Interviewer: Which residue stands out at this site?

Designer: A helical tyrosine of the target, a bacterial TIGR01741 family protein, where the framework and CDR2 of a nanobody binder converge. Every structure and binding outcome here is computed, and none is measured.

Interviewer: The target sequence is: MTFEEKQSEMYNKIANEISGMIPVEWEKVYTIAYLDDEGGEVVFNYTKPGSDELNYYTDISRDYNISEKIFDDLWMNLYYLFMNLRDLFK

The starting nanobody is: EVQLLESGGGEVQPGGSLRLSCAASGFTLSDYYMSWYRQAPGKQREWVSVILTDGSTLYAESVKGRFTISRDNAKNTLYLQMSSLRAEDTAVYYCAKTELIGFRATFYWGQGTLVTVKP

Co-folded model of the target and the binder:
Amino acid sequence: MTFEEKQSEMYNKIANEISGMIPVEWEKVYTIAYLDDEGGEVVFNYTKPGSDELNYYTDISRDYNISEKIFDDLWMNLYYLFMNLRDLFK
Amino acid sequence: EVQLLESGGGEVQPGGSLRLSCAASGFTLSDYYMSWYRQAPGKQREWVSVILTDGSTLYAESVKGRFTISRDNAKNTLYLQMSSLRAEDTAVYYCAKTELIGFRATFYWGQGTLVTVKP
């Protein structure tokens, strides 16, 4: 598998994971990861169809009554996908 | 006090196998995301594998199919079964307790155990 094919596969995995964490229809997603030696954060925010209003990932569990534990496990999956992406460029 | 004690490192031939152990004390291992990292000479520490609280596992692309993370909750011990070892797997391997606070991952590290794959 070429570097470009690995990169594309990892972007698709990340996109699929984020899509699975947003329990409603969405139009645009904005995501960024802040990764360092002491830990990290992954942010994703989204818009709904027909709206430019930004919805924050930190509100999903509360707004849609998703178990905090379930959402945290999904977030950790996403976090490690970004770790894999970062390590591809090392 | 949280303590992580890695063991099981050593010298091995290419294609060989080793099992690393990480004895945890001061906390219940299965309540946290537990992971392995490694650091080769002159390189930054890199993620190897994680086991989530529900027992599901994730692996870095470089070790998939060769390494298996597991835990023994009765012994409060994390394991990394390494097989088909290669020269590039030579590194100090670290156990890490990973805690999620407010969507921020925070690491607590062990002291490390050295794995050397002879050329």
């Amino acid at each position: 598998m070429t570097f470009e094919e690995k990169q594309s596969e990892m972007y698709n995995k990340i996109a699929n994971e984020i899509s699975g964490m947003i329990p409603v229809e969405w139009e645009k997603v904005y995501t960024i990861a802040y990764l360092d030696d002491e830990g990290g954060e992954v942010v994703f925010n989204y818009t709904k169809p027909g709206s430019d209003e930004l919805n924050y990932y930190t509100d999903i569990s509360r707004d849609y009554n998703i178990s905090e534990k379930i959402f945290d496990d999904l977030w950790m999956n996403l976090y490690y996908l970004f770790m894999n992406l970062r390590d591809l460029f090392k | 006090e949280v303590q992580l004690l890695e063991s099981g490192g050593g010298e091995v031939q290419p294609g060989g196998s080793l099992r690393l152990s990480c004895a945890a004390s001061g906390f219940t291992l299965s309540d946290y995301y537990m992971s392995w990292y490694r650091q080769a000479p002159g390189k930054q520490r890199e993620w190897v594998s994680v086991i989530l609280t529900d027992g599901s596992t994730l692996y870095a692309e470089s070790v998939k199919g060769r390494f298996t993370i597991s835990r023994d909750n009765a012994k409060n011990t994390l394991y990394l079964q390494m097989s088909s070892l290669r020269a590039e797997d030579t590194a100090v391997y670290y156990c890490a307790k990973t805690e999620l606070i407010g969507f921020r991952a925070t690491f607590y590290w062990g002291q490390g155990t050295l794995v050397t794959v002879k050329p």

With both chains numbered sequentially, not by an antibody scheme, how do they meet?

Designer: That tyrosine, Tyr80, lies against the binder's Trp47, Val50 and Leu58. CDR3 covers the target's Trp75 and reaches its Glu38, Gly39 and Gly40. Each variant is compared with the parent, the best design so far.

Interviewer: With phenylalanine in place of Leu58, the nanobody binds about as well as the parent. True or false?

Designer: False; it is predicted to bind worse. This CDR2 leucine rests on the target's Asn77 and Tyr80. The ring may be too bulky there, but the variant has no reliable modelled placement to confirm that.

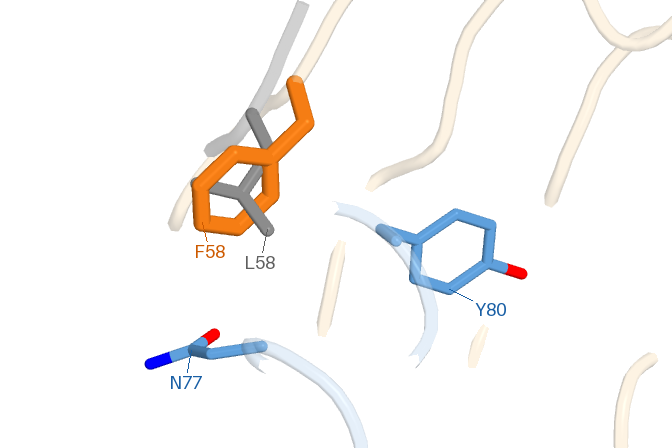
Phenylalanine in place of Leu58 beside target Asn77 and Tyr80, with the old side chain gray, the new one orange and target residues blue. These views use one predicted model apiece and draw its polar contacts as dashes; the text counts only contacts that most of the models share.

Interviewer: What is expected from glycine in place of Ser35, methionine in place of Val50 and tyrosine in place of Arg104?

Designer: Probably unchanged binding. Glycine gives up a faint CDR1 contact with the target's Tyr80, while methionine stays against that ring. In CDR3, tyrosine lies along target Gly39, Gly40 and Glu41, a stretch arginine only grazes. The binder's Tyr37 trades contact with target Met83 for a hydrogen bond to Tyr80.

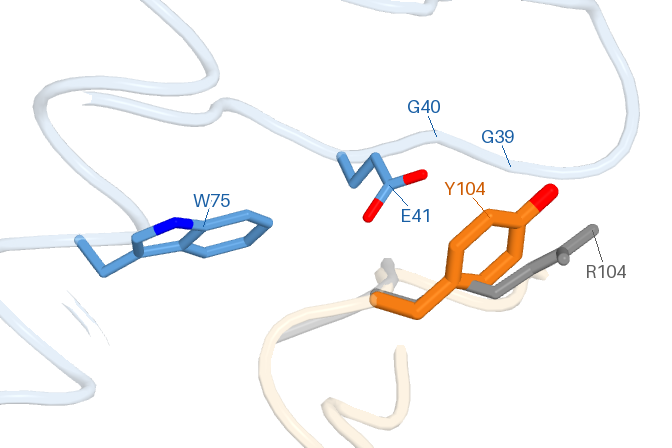
Tyrosine in place of Arg104, with target Gly39, Gly40, Glu41 and Trp75.

Interviewer: Tell me what proline in place of Thr53, glycine in place of Phe103 and valine in place of Ala105 do to affinity.

Designer: They lower predicted affinity. In the parent, Thr53 hydrogen-bonds to target Lys69, Phe103 sits among target Tyr57, Thr58, Phe71 and Trp75, and Ala105 pairs backbones with target Gly40. Emptying that aromatic patch could be costly, but the variant's placement is uncertain and no mutation is isolated.

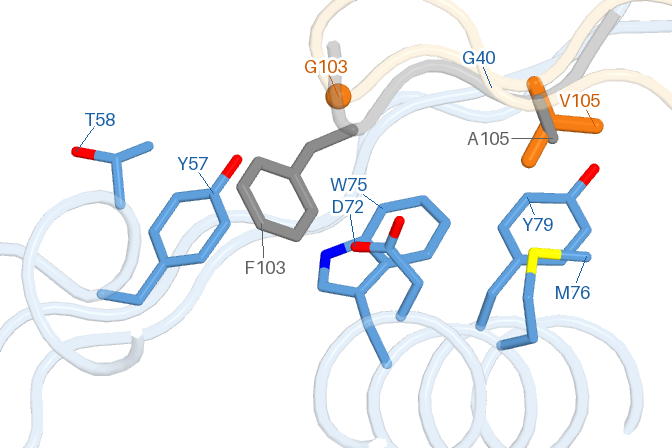
Valine in place of Ala105 and glycine in place of Phe103, near target Gly40, Tyr57, Trp75 and Tyr79.

Interviewer: Does the variant with glutamine in place of Leu58 outperform the parent?

Designer: No, they are predicted to perform alike. Glutamine hydrogen-bonds to the side chain and backbone of the target's Asn77, replacing leucine's packing. Such bonds compete with water, which may explain the even trade.

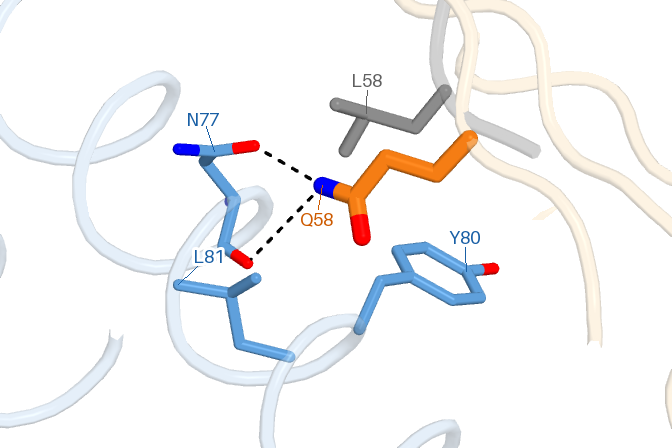
Glutamine in place of Leu58, with target Asn77, Tyr80 and Leu81.

Interviewer: Isoleucine in place of Leu52 leaves binding about equal. True or false?

Designer: False; modelled binding is worse. This CDR2 leucine leans on the target's Asn77. Isoleucine branches closer to the backbone and may fit less well, though the variant cannot be positioned with confidence.

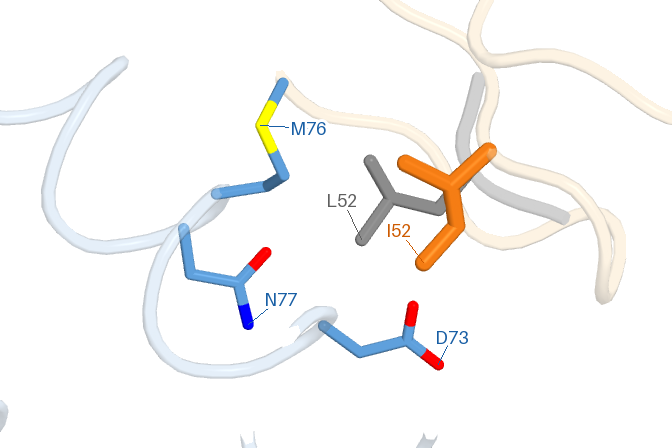
Isoleucine in place of Leu52, with target Asp73, Met76 and Asn77.

Interviewer: What is the expected outcome of histidine in place of Leu100?

Designer: Probably diminished binding. This CDR3 leucine nestles against the target's Asp72, Trp75 and Met76. The variant's contacts are unresolved, but a polar ring plausibly suits the tryptophan and methionine less well.

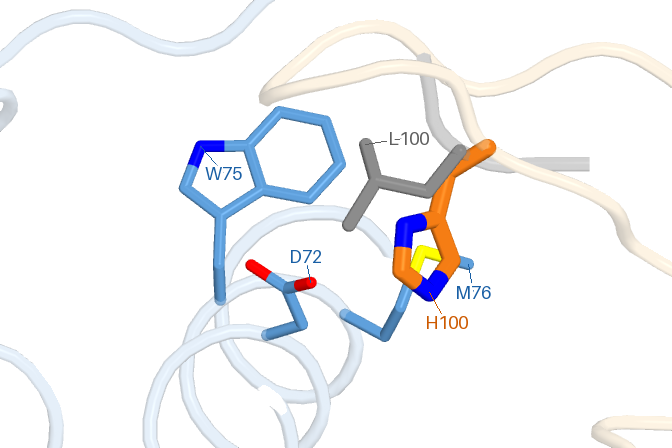
Histidine in place of Leu100, with target Asp72, Trp75 and Met76.

Interviewer: Tell me what serine in place of Tyr59 does to affinity.

Designer: It leaves predicted affinity unchanged. A backbone hydrogen bond from this CDR2 position to the target's Asn84 fades to a light touch, while the binder's Arg104 gains a salt bridge with target Glu41. The starting design remains the parent.

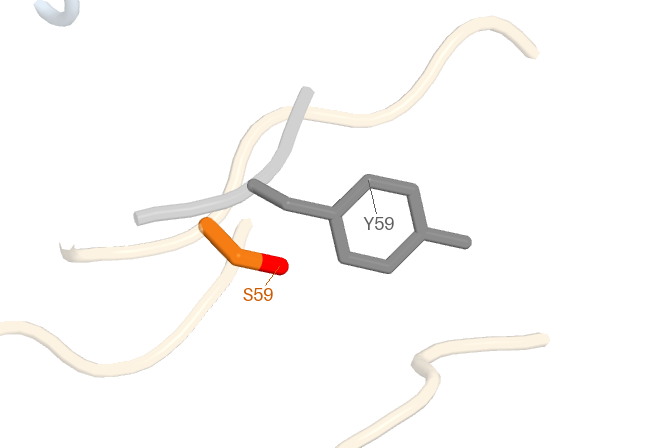
Serine in place of Tyr59, with no target residue near enough to draw.

Interviewer: Does phenylalanine in place of Leu52 outperform the parent?

Designer: Yes, by a large predicted margin, and it becomes the parent. Leucine reaches only the target's Asn77, whereas phenylalanine spreads across Asp73, Met76, Asn77 and Tyr80. Covering successive helical turns with a broad nonpolar face probably explains the gain. Elsewhere, binder Arg104 forms a salt bridge with target Glu41, and binder Trp109 hydrogen-bonds to the backbone of target Asp37.

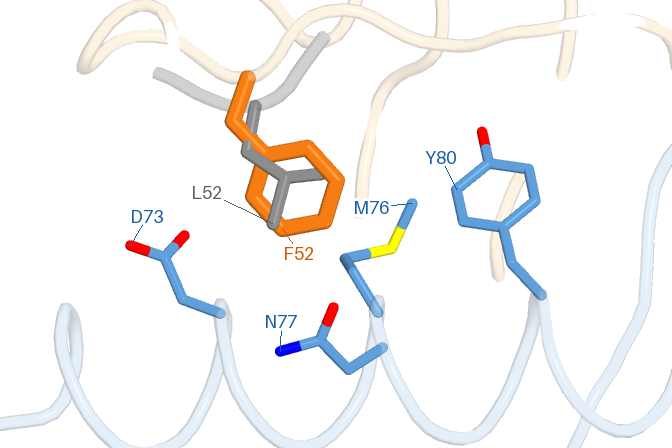
Phenylalanine in place of Leu52, with target Asp73, Met76, Asn77 and Tyr80.

Interviewer: Valine in place of Thr98 leaves binding about equal. True or false?

Designer: True, as predicted. These similarly shaped side chains in CDR3 both just brush the target's Met76 and Tyr80, so the hydroxyl seems to matter little. The binder's Arg104 loses its salt bridge, and the parent stays.

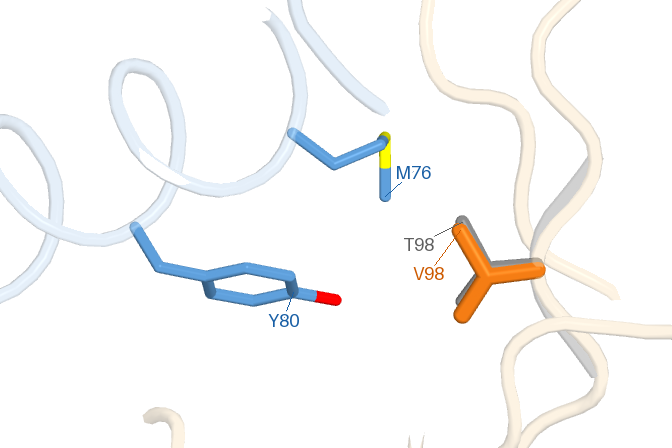
Valine in place of Thr98, with target Met76 and Tyr80.

Interviewer: What is expected from histidine in place of Phe52?

Designer: Probably greatly diminished binding. Histidine hydrogen-bonds to the target's Asn77 but loses the broad packing along the helix. The binder's Leu58 also leaves Asn77, and its Arg104 salt bridge goes. A ring alone seems insufficient if it is smaller and polar.

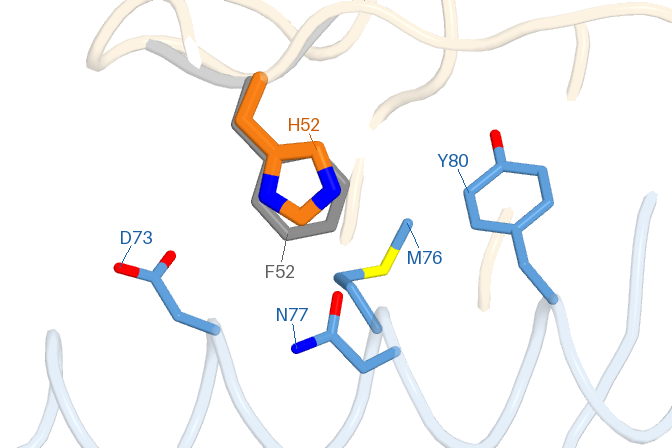
Histidine in place of Phe52, with target Asp73, Met76, Asn77 and Tyr80.

Interviewer: Tell me what leucine in place of Phe107 does to affinity.

Designer: It raises predicted affinity and is carried forward. This CDR3 position keeps its packing on the target's Glu38 and Gly39, gives up Tyr79, and gains a backbone-to-backbone hydrogen bond with Glu38. The smaller side chain may let the main chains draw closer.

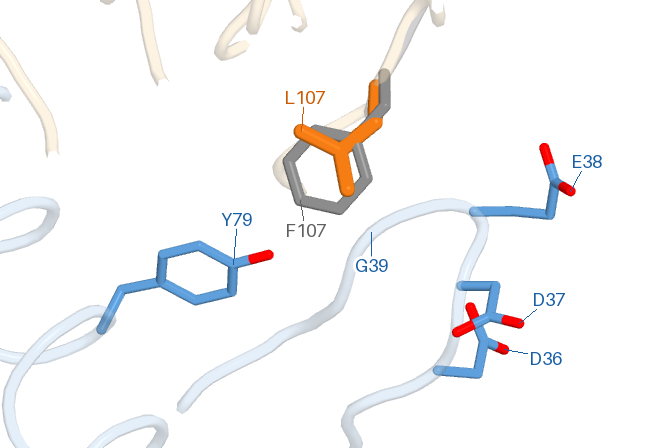
Leucine in place of Phe107, with target Asp36 through Gly39 and Tyr79.

Interviewer: Does leucine in place of Phe103 outperform the parent?

Designer: No, their computed binding is alike, so phenylalanine stays. Leucine meets the same target residues, Tyr57, Thr58, Phe71 and Trp75, suggesting that this aromatic patch does not require an aromatic partner. Next door, the binder's Arg104 stops packing against target Glu41.

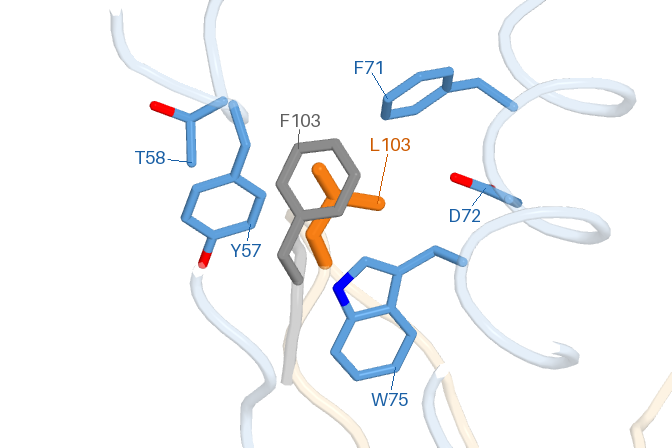
Leucine in place of Phe103, near target Tyr57, Thr58, Phe71 and Trp75.

Interviewer: Isoleucine in place of Phe52, histidine in place of Tyr59 and lysine in place of Leu100 together leave binding about equal. True or false?

Designer: False; predicted binding is far worse. Isoleucine only skims the target's Asn77, and histidine loses the backbone bond to Asn84. Lysine forms a salt bridge with target Asp72 and stays on Trp75, but leaves Met76. The single mutations at binder position 52 make the lost phenylalanine a likely contributor, although the blame cannot be divided.

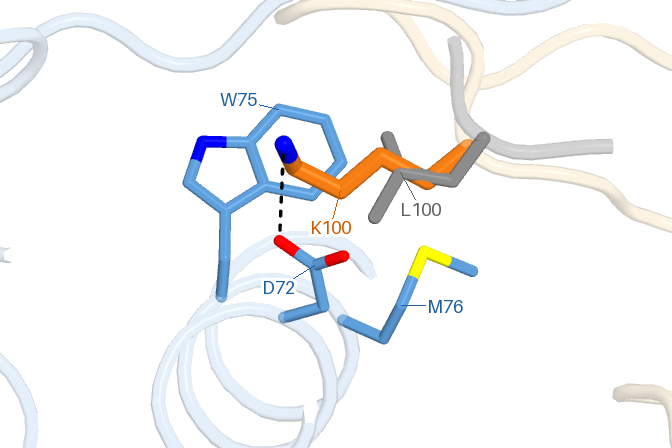
Lysine in place of Leu100, with target Asp72, Trp75 and Met76.

Interviewer: What is the expected outcome of glutamate in place of Leu107?

Designer: Probably unchanged binding, so leucine stays. Glutamate retains the backbone bond to the target's Glu38, drops the contact with Gly39 and hydrogen-bonds to Tyr79. Those bonds may be why a negative charge is tolerated beside an acidic loop.

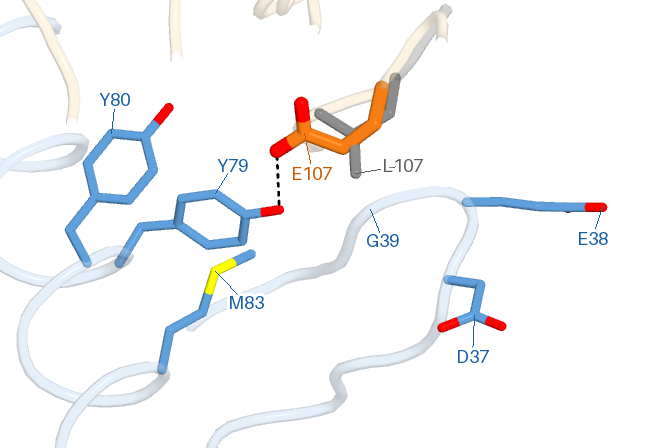
Glutamate in place of Leu107, near target Asp37, Glu38, Gly39 and Tyr79.

Interviewer: Tell me what serine in place of Leu58 does to affinity.

Designer: It leaves computed affinity about where it is. Serine makes no lasting contact with the target, so leucine's packing on Asn77 and Tyr80 appears dispensable. With glutamine also tolerated, phenylalanine's penalty here looks like a matter of bulk.

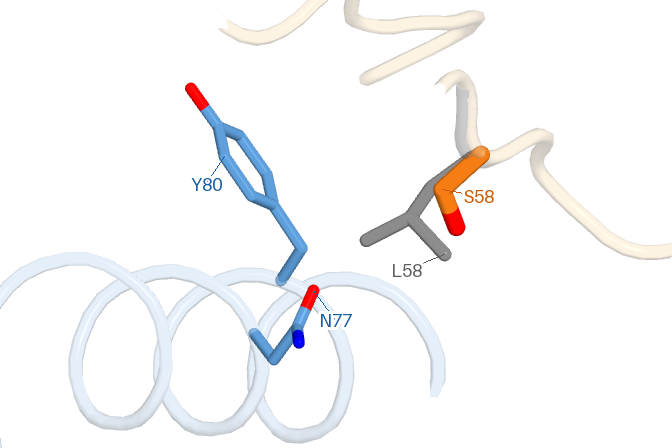
Serine in place of Leu58, with target Asn77 and Tyr80.

Interviewer: Does a variant with leucine in place of Phe103, valine in place of Ala105 and aspartate in place of Leu107 outperform the parent?

Designer: No, it is predicted to underperform by a wide margin. In the parent, this CDR3 stretch covers the target's Trp75 and pairs backbones with Gly40 and Glu38. The variant settles into no dependable arrangement. Aspartate, being shorter than glutamate, might hold its charge too near the acidic loop, but its effect is not isolated.

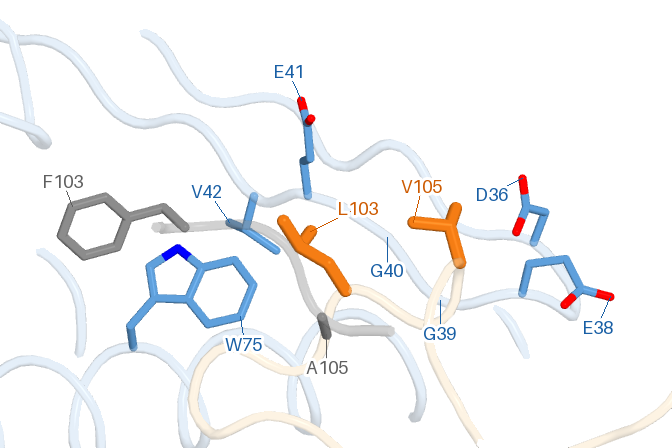
Leucine in place of Phe103 and valine in place of Ala105, laid onto the parent's pose near target Glu38, Gly40, Glu41 and Trp75.

Interviewer: Serine in place of Asp54 leaves binding about equal. True or false?

Designer: True, according to the prediction. Serine removes a negative CDR2 charge near the target's Asp73 but makes no stable contact itself, and binder Glu61 loses its backbone bond to target Asn84. Any relief of repulsion seems small or offset, and aspartate stays.

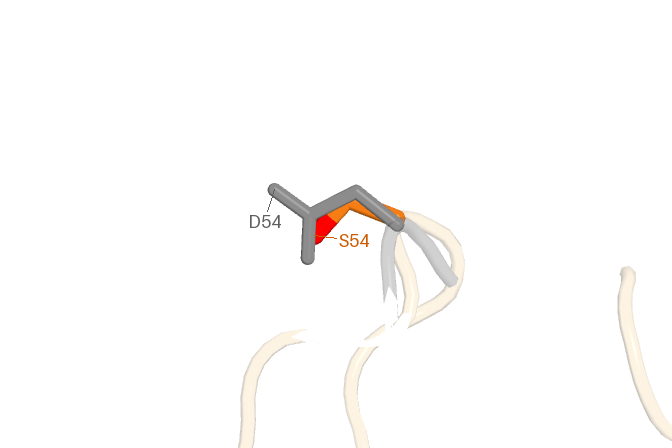
Serine in place of Asp54, with no target residue near enough to draw.

Interviewer: What is expected from valine in place of Thr98, leucine in place of Phe103 and valine in place of Ala105?

Designer: Probably improved binding, and all three enter the parent. Val105 keeps the backbone bond to the target's Gly40 and the packing on Trp75 and Tyr79, while also reaching Met76. The binder's Val98 and Leu103 touch what their predecessors do. Each of those is neutral alone, which points toward Val105, but it appears in two poorer variants too, so the credit belongs to the combination.

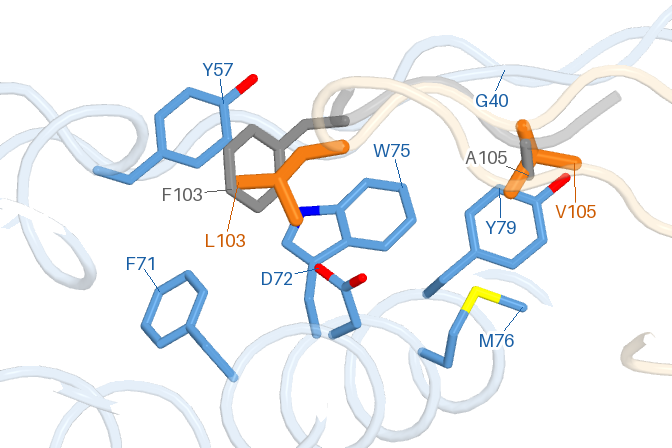
Leucine in place of Phe103 and valine in place of Ala105, near target Gly40, Phe71, Trp75, Met76 and Tyr79.

Interviewer: Tell me what isoleucine in place of Leu103 does to affinity.

Designer: It lowers predicted affinity, so leucine stays. Isoleucine leaves the target's Tyr57, Thr58, Phe71 and Trp75 and lies against Glu41 instead. Binder Leu100 loses target Met76, binder Trp109 loses its bond to Asp37, and binder Arg104 shifts its salt bridge from Glu41 to Asp36. Branching near the backbone at this position seems to displace the loop.

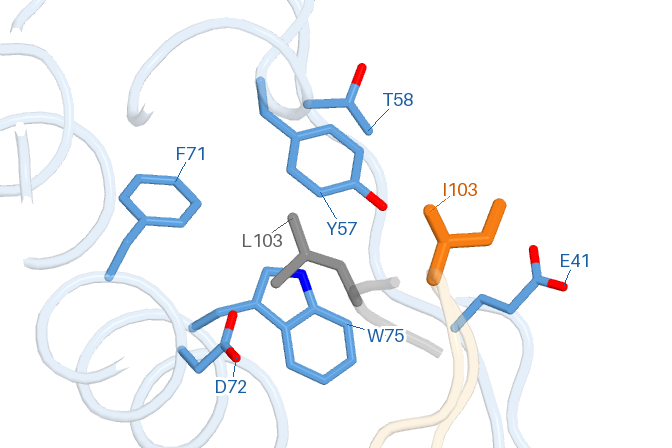
Isoleucine in place of Leu103, near target Glu41, Tyr57, Phe71 and Trp75.

Interviewer: Which design is best overall?

Designer: The one carrying Phe52, Val98, Leu103, Val105 and Leu107. It is predicted to bind far better than the start, with a confidently modelled interface. Its sequence is: EVQLLESGGGEVQPGGSLRLSCAASGFTLSDYYMSWYRQAPGKQREWVSVIFTDGSTLYAESVKGRFTISRDNAKNTLYLQMSSLRAEDTAVYYCAKVELIGLRVTLYWGQGTLVTVKP

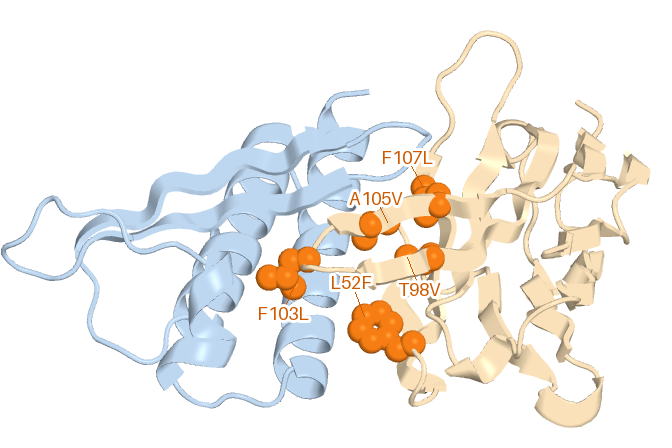
The whole final complex, with the target pale blue, the binder pale orange and side chains that differ from the start as orange spheres.

Interviewer: What does this target want from a binder?

Designer: The predictions favor nonpolar cover for its helical surface and backbone pairing with its Glu38 and Gly40. On the binder, that means phenylalanine at 52 above all, leucine at 100, and leucine or phenylalanine at 103. Valine at 105 is favored alongside Val98 and Leu103, and leucine or glutamate serves at 107. Binder Tyr33, Trp47 and Val50 supply surrounding contacts, while positions 54, 58 and 59 each tolerate serine.

The predictions disfavor isoleucine at 52 or 103, histidine at 52 or 100, and phenylalanine at 58. Glycine at 103 and aspartate at 107 are suspect, though seen only in combinations. Overall, they favor a side chain whose shape fits over one that merely adds a hydrogen bond or salt bridge.